Interviewer: The target is the ribonuclease P protein component from Propionibacteriales: MLPASHRLSSAADFQLAVRRGRRAGGPLVVVHLVTPNVDKATSSFSDPGFTDPVRVGFVVSRAVGPAVTRNRVKRRLRHLMRERVASLPVGSLVVVRAMSGAAGATYRDLGEALDRCLGRVVSS

The starting design is a 63-residue minibinder: SKEAMIEMMRELMAEIRERVGASEAEKAEFEKMIEKIENGDVDEDDMIAMIFDMKDKLEAANQ

Backbone model:
Amino acid sequence: MLPASHRLSSAADFQLAVRRGRRAGGPLVVVHLVTPNVDKATSSFSDPGFTDPVRVGFVVSRAVGPAVTRNRVKRRLRHLMRERVASLPVGSLVVVRAMSGAAGATYRDLGEALDRCLGRVVSS
Amino acid sequence: SKEAMIEMMRELMAEIRERVGASEAEKAEFEKMIEKIENGDVDEDDMIAMIFDMKDKLEAANQ
């Protein structure tokens, strides 16, 4: 049901996240964040919306478990990030990687881990 | 694309070999993985995860 906007949609976006992303992580998830260069913050203010989309990619490999488990983890992370994209700088690209601990984590634990990682990559 | 991702993996492996070192077993495992990817035997999430894991290894060596 969720739109494809939550996937890595181009090779360039993926390469950018690998090469230039700020990283924060732990045993449940790792987050990589690329923020655009904002050279005129006061003149570039804009409301949230389609014209300033945050792009979110999710990576859930076989290290997490079998396909049923991977699909469940990816779905949970997609839902959690939908609630959090508004807190990210406009135009950001974020990649969320599920680590092996994600399969056994509760939904609440995943949300708390995402909050810690996002706070660290945004503030740094 | 798959070709761009393989190119990135090779660049990362070359840096790992130079800065961290890689055993002959690790080098052989890498080439087996490239062959699997070329054959379409590796899903996209696993390939992307591997690229990030290699980048993490390089970043840890730089600390």
């Amino acid at each position: 049901m969720l739109p494809a906007s939550h996937r890595l949609s181009s090779a360039a976006d993926f390469q950018l996240a690998v090469r230039r992303g700020r990283r924060a992580g732990g045993p449940l998830v790792v987050v990589h964040l690329v923020t655009p260069n904002v050279d005129k913050a006061t003149s570039s203010f804009s409301d949230p919306g389609f014209t300033d989309p945050v792009r979110v990619g999710f990576v859930v490999s076989r290290a997490v478990g079998p396909a049923v488990t991977r699909n469940r983890v990816k779905r949970r992370l997609r839902h959690l990030m939908r609630e959090r994209v508004a807190s990210l700088p406009v135009g950001s690209l974020v990649v969320v990687r599920a680590m092996s601990g994600a399969a056994g984590a509760t939904y609440r634990d995943l949300g708390e881990a995402l909050d810690r990682c996002l706070g660290r990559v945004v503030s740094s | 694309s798959k070709e761009a991702m393989i190119e990135m993996m090779r660049e990362l492996m070359a840096e790992i070999r130079e800065r961290v070192g890689a055993s002959e077993a690790e080098k052989a495992e890498f080439e087996k993985m490239i062959e699997k990817i070329e054959n379409g035997d590796v899903d996209e999430d696993d390939m992307i995860a591997m690229i990030f894991d290699m980048k993490d290894k390089l970043e840890a060596a730089n600390q």

Where do they meet?

Designer: The binder's first and third helices cover a hydrophobic patch around target Phe14, Val18 and Val59, bordered by positively charged Arg19, Arg23, Arg62, Lys74 and Arg97. Every structure and outcome here is a computer prediction, not a measurement. Each variant is compared with its parent, the best design so far.

Interviewer: What does A49P do in helix 3?

Designer: It makes a far poorer predicted binder. Binder Ala49 only grazes target Val59 and Ser61, yet with proline there is no reliable pose. Proline lacks a backbone amide hydrogen and probably distorts this helix.

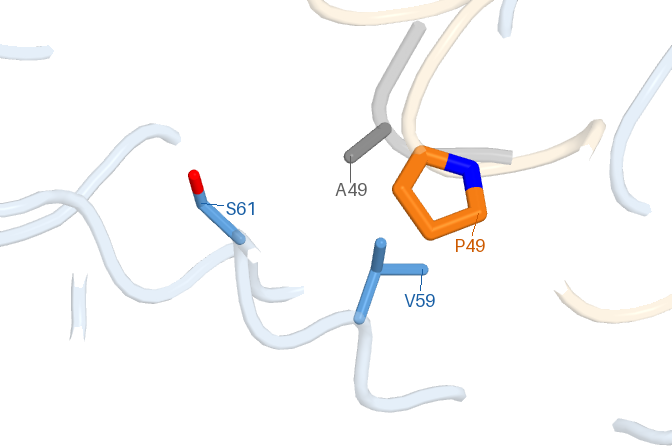
A49P near target Val59 and Ser61, with the old side chain gray, the new one orange and target residues blue. These views use one predicted model apiece and draw its polar contacts as dashes; only those that persist from model to model count as bonds in the text.

Interviewer: And A49L with D53Q?

Designer: Also a far poorer predicted binder, with no dependable placement. Leucine may crowd the space beside target Val59 and Ser61, while glutamine cannot reproduce binder Asp53's salt bridge to target Arg97. Either substitution could be responsible.

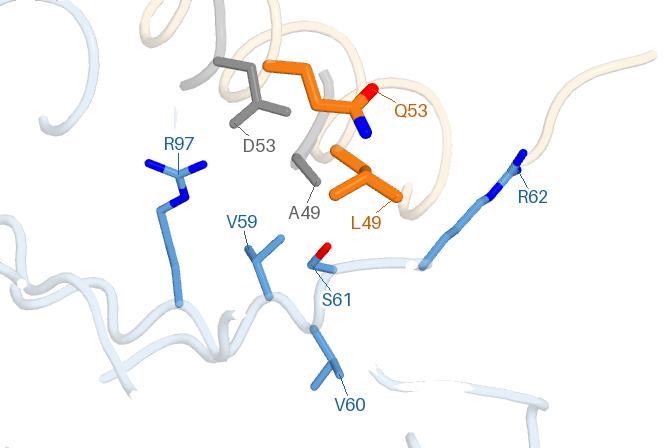
A49L and D53Q with target Val59, Ser61 and Arg97.

Interviewer: What about F52L, in the same helix?

Designer: That variant is a poorer predicted binder. Binder Phe52 nestles among target Phe14, Ala17, Val18, His32, Val95 and Arg97, whereas leucine reaches only Val18 and His32, apparently underfilling the pocket. Binder Asp45 gains contact with target Val59, but binder Asp56 loses its salt bridge to target Arg97.

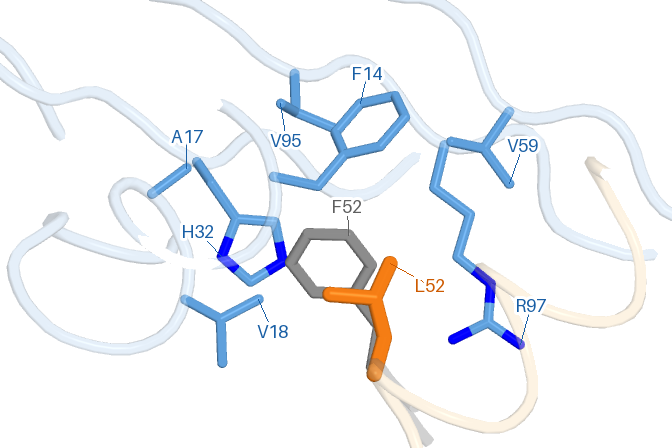
F52L among target Phe14, Val18, His32, Val95 and Arg97.

Interviewer: Suppose A4L and E11D in helix 1 accompany D43Q in the loop before helix 3.

Designer: The result is a far poorer predicted binder with an uncertain pose. In the parent, Ala4 brushes target Gln15, while Glu11 and Asp43 form salt bridges to target Arg19 and Arg62, respectively. Shortening one acid and neutralizing the other may weaken those pairings, but the three effects cannot be separated.

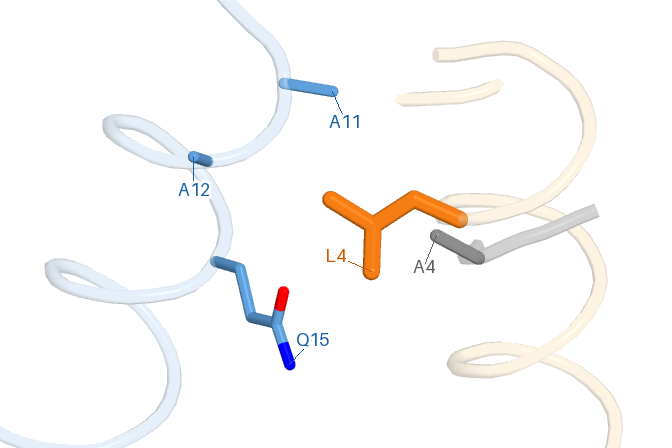
A4L near target Ala11, Ala12 and Gln15.

Interviewer: How does D46N fare in helix 3?

Designer: As a predicted binder, it is far poorer. Binder Asp46 lies against target Ser61 and Arg62, hydrogen-bonding to the arginine's backbone and pairing with its charge. Similarly sized asparagine yields no trustworthy pose, suggesting that the negative charge matters.

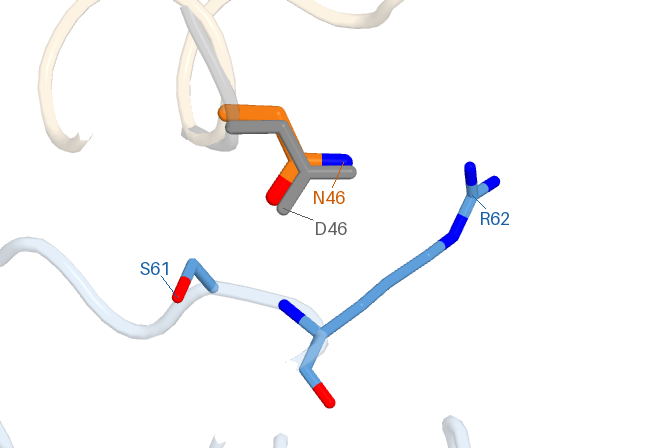
D46N, overlaid on the parent's pose, with target Ser61 and Arg62.

Interviewer: And I48M, further along?

Designer: This is a better predicted binder and becomes the parent. Both side chains touch target Phe14 and Val59, so the contacts alone don't explain the gain. Flexible, unbranched methionine may settle between them more easily.

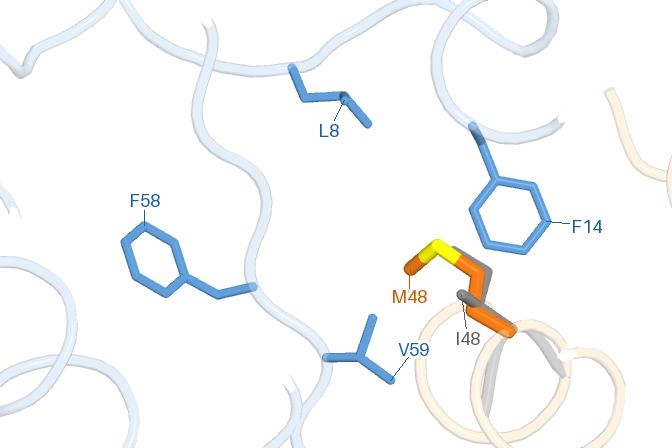
I48M with target Leu8, Phe14, Phe58 and Val59.

Interviewer: What follows from D43N with M48W?

Designer: A far poorer predicted binder. Binder Asp43 only skims target Arg62 in this parent, and asparagine has no lasting contact. Tryptophan keeps target Phe14 but trades Val59 for Ala11, Gln15 and Val18. Although binder Phe52 picks up Val59, Asp45 loses its hold on target Val60, and Asp46 leaves target Ser61. The bulky ring may displace the start of helix 3, though its effect isn't isolated.

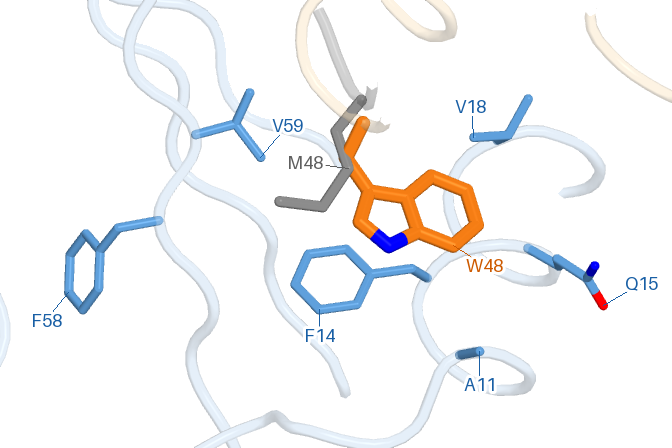
M48W with target Ala11, Phe14, Gln15, Val18 and Val59.

Interviewer: What does F52Y do?

Designer: It gives a far poorer predicted binder that cannot be placed with confidence. Tyrosine adds just a hydroxyl, but the largely nonpolar pocket around binder Phe52 may lack room or a hydrogen-bond partner for it. Together with leucine's result, that suggests a close fit for phenylalanine.

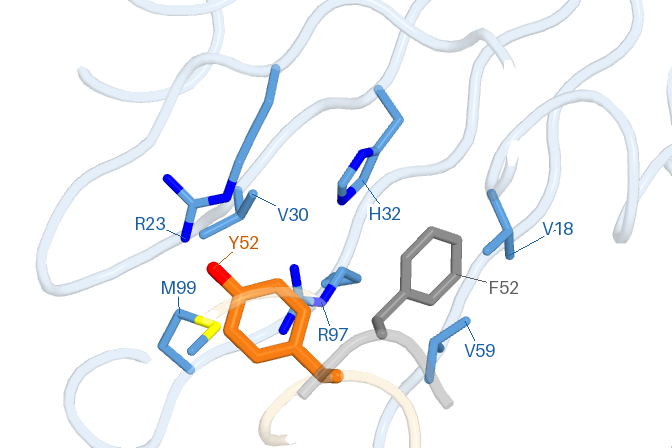
F52Y, overlaid on the parent's pose, with target Val18, His32, Val59 and Arg97.

Interviewer: How about A4F with E59D, near opposite ends of the binder?

Designer: Together they make a better predicted binder, and both carry forward. Where alanine hardly reaches target Gln15, binder Phe4 rests against it and target Ala11. Binder Met8 gains target Phe14, while binder Leu12 and Glu15 engage target Arg19, the latter through a salt bridge. Binder position 59 has no stable contact either way, so closer helix 1 packing is a plausible but unproven cause.

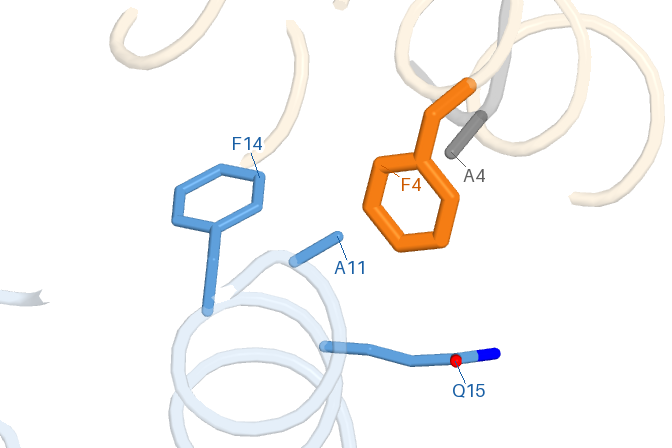
A4F beside target Ala11, Phe14 and Gln15.

Interviewer: And D43E with I51V?

Designer: The variant is a comparable predicted binder, so the parent stays. Binder Glu43 exchanges a marginal contact with target Arg62 for a salt bridge to Arg70. In helix 3, valine touches target Phe14 and Val18 just as isoleucine does.

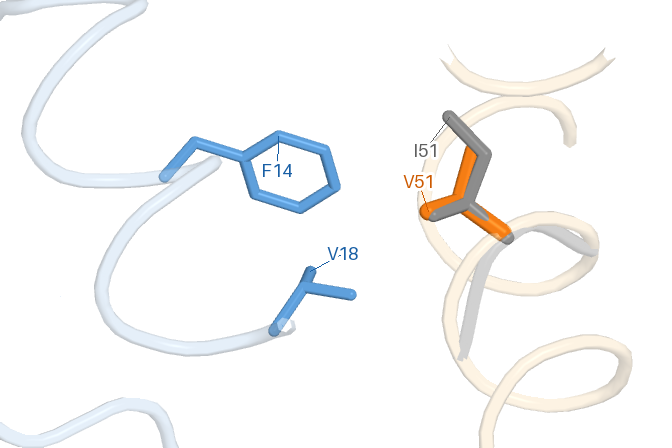
I51V beside target Phe14 and Val18.

Interviewer: What if D43E comes with K36E, in helix 2?

Designer: That is neither a better nor a poorer predicted binder, and neither substitution is kept. Binder position 36 makes no persistent contact before or after. Glu43 again pairs with target Arg70, so an extra salt bridge need not bring a gain.

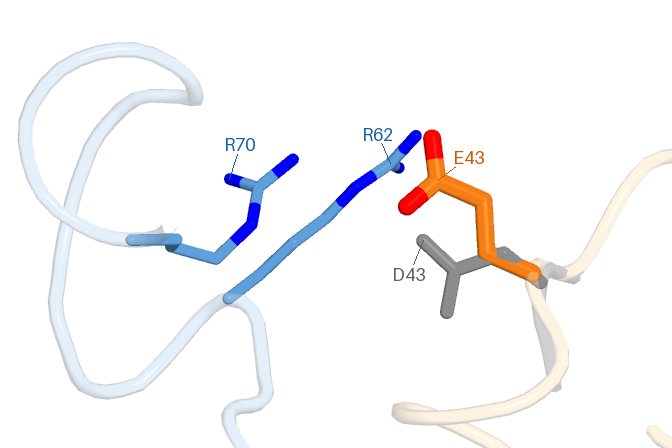
D43E with target Arg62 and Arg70.

Interviewer: What happens with F4E, M5F and F30G?

Designer: They produce a far poorer predicted binder. Binder Glu4 keeps target Ala11 but loses Gln15, while Phe5 touches target Phe14 as methionine does. Binder Leu12 and Lys55 both lose target Arg19. Position 30, in binder helix 2, has no regular target contact, but glycine there could destabilize the fold. No single substitution can be blamed.

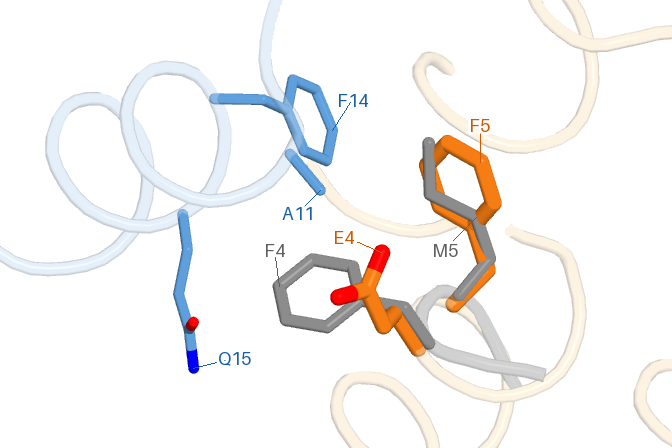
F4E and M5F with target Ala11, Phe14 and Gln15.

Interviewer: And E15D in helix 1 with D45W in helix 3?

Designer: This pair also makes a far poorer predicted binder. The shorter Asp15 loses the salt bridge to target Arg19. Binder Asp45 hydrogen-bonds to the backbone of target Val60 and pairs with Lys74; tryptophan gives up both and leans on target Phe58. Binder Met5, Leu12 and Asp46 lose packing too, and both substitutions may contribute.

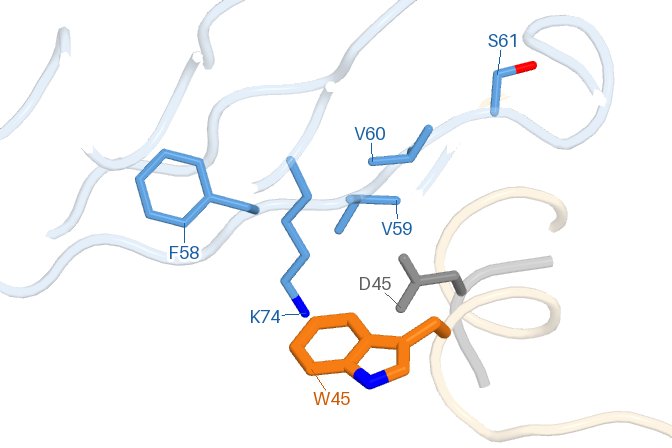
D45W with target Phe58, Val60 and Lys74.

Interviewer: What about M5F, M8F and K55Q?

Designer: That combination is a better predicted binder and the new parent. Binder Phe5 retains target Phe14, and Phe8 adds target Arg19 to methionine's contacts with Phe14, Gln15 and Val18. In helix 3, Gln55 stays against target Val18 and hydrogen-bonds to Arg19, where lysine puts like charges together. Binder Phe4 shifts from target Gln15 to Phe14 and Asp45 gains target Val59, while Leu12 loses target Arg19 and Phe52 loses target Ala17. Aromatic packing and reduced repulsion may both help, but the credit belongs to the set.

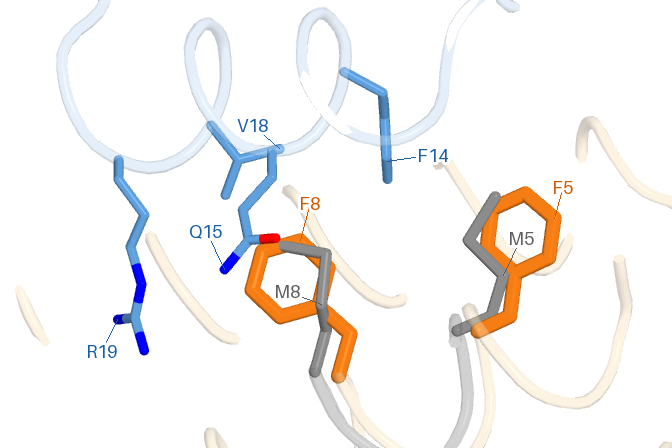
M8F and M5F with target Phe14, Gln15, Val18 and Arg19.

Interviewer: How does D45K fare?

Designer: It is a far poorer predicted binder. Lysine puts a positive charge beside target Lys74, replacing the salt bridge and forfeiting the contacts with Val59 and Val60. Binder Asp46 also loses its packing and backbone hydrogen bond with target Arg62. New contacts from binder Phe4 to target Gln15 and Phe52 to target Val59 don't compensate. Like the tryptophan variant, this points to a need for a small acid.

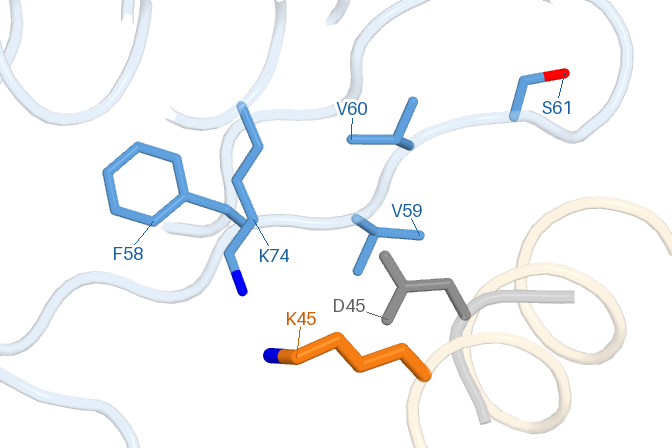
D45K with target Val59, Val60 and Lys74.

Interviewer: And E11L?

Designer: It is about as good a predicted binder as the parent, which stays. Binder Glu11's salt bridge to target Arg19 gives way to a glancing touch, perhaps tolerated because binder Glu15 and Gln55 also engage that arginine.

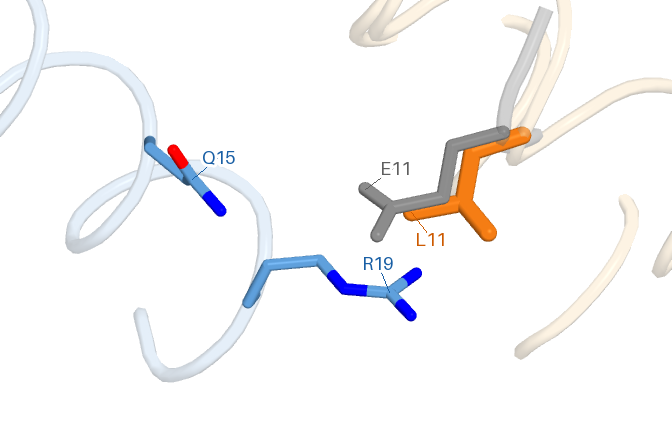
E11L near target Gln15 and Arg19.

Interviewer: Which design is best overall?

Designer: The one carrying A4F, M5F, M8F, I48M, K55Q and E59D. It is a far better predicted binder than the start, with a confidently modelled interface: SKEFFIEFMRELMAEIRERVGASEAEKAEFEKMIEKIENGDVDEDDMMAMIFDMQDKLDAANQ

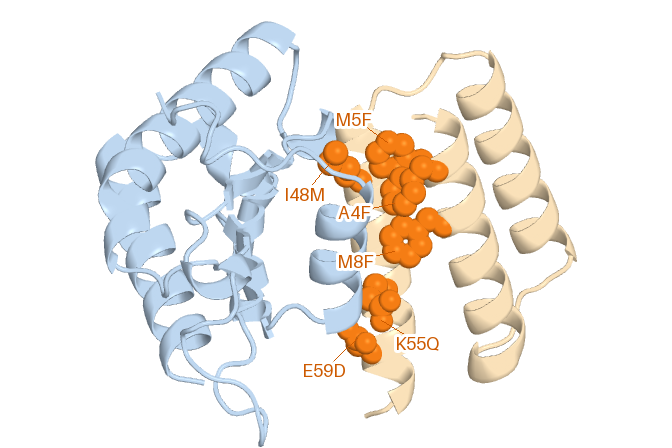
The final complex, with the target pale blue, the binder pale orange and side chains that differ from the start as orange spheres.

Interviewer: What does this target want from a binder?

Designer: The predictions favor a fitted hydrophobic center with acidic edges. On the binder, that means phenylalanine at 52, methionine at 48 and an aliphatic side chain at 51, covering the patch around target Phe14, Val18 and Val59. Binder Phe4, Phe5, Phe8 and neutral Gln55 extend that coverage, though their support comes from combined substitutions.

At the edge, the predictions favor binder Asp45 and Asp46, which hydrogen-bond to the target's backbone and pair with its Lys74 and Arg62. Binder Asp53 and Asp56 meet target Arg97, with Asp56 also reaching Arg23, although neither is changed alone. Binder positions 11 and 43 look more forgiving.

They disfavor proline within helix 3, losing the acid at 45 or 46, and leucine or tyrosine at 52. Tryptophan at 48, extra bulk at 49 and glycine at 30 are also suspect, though each appears only alongside other substitutions.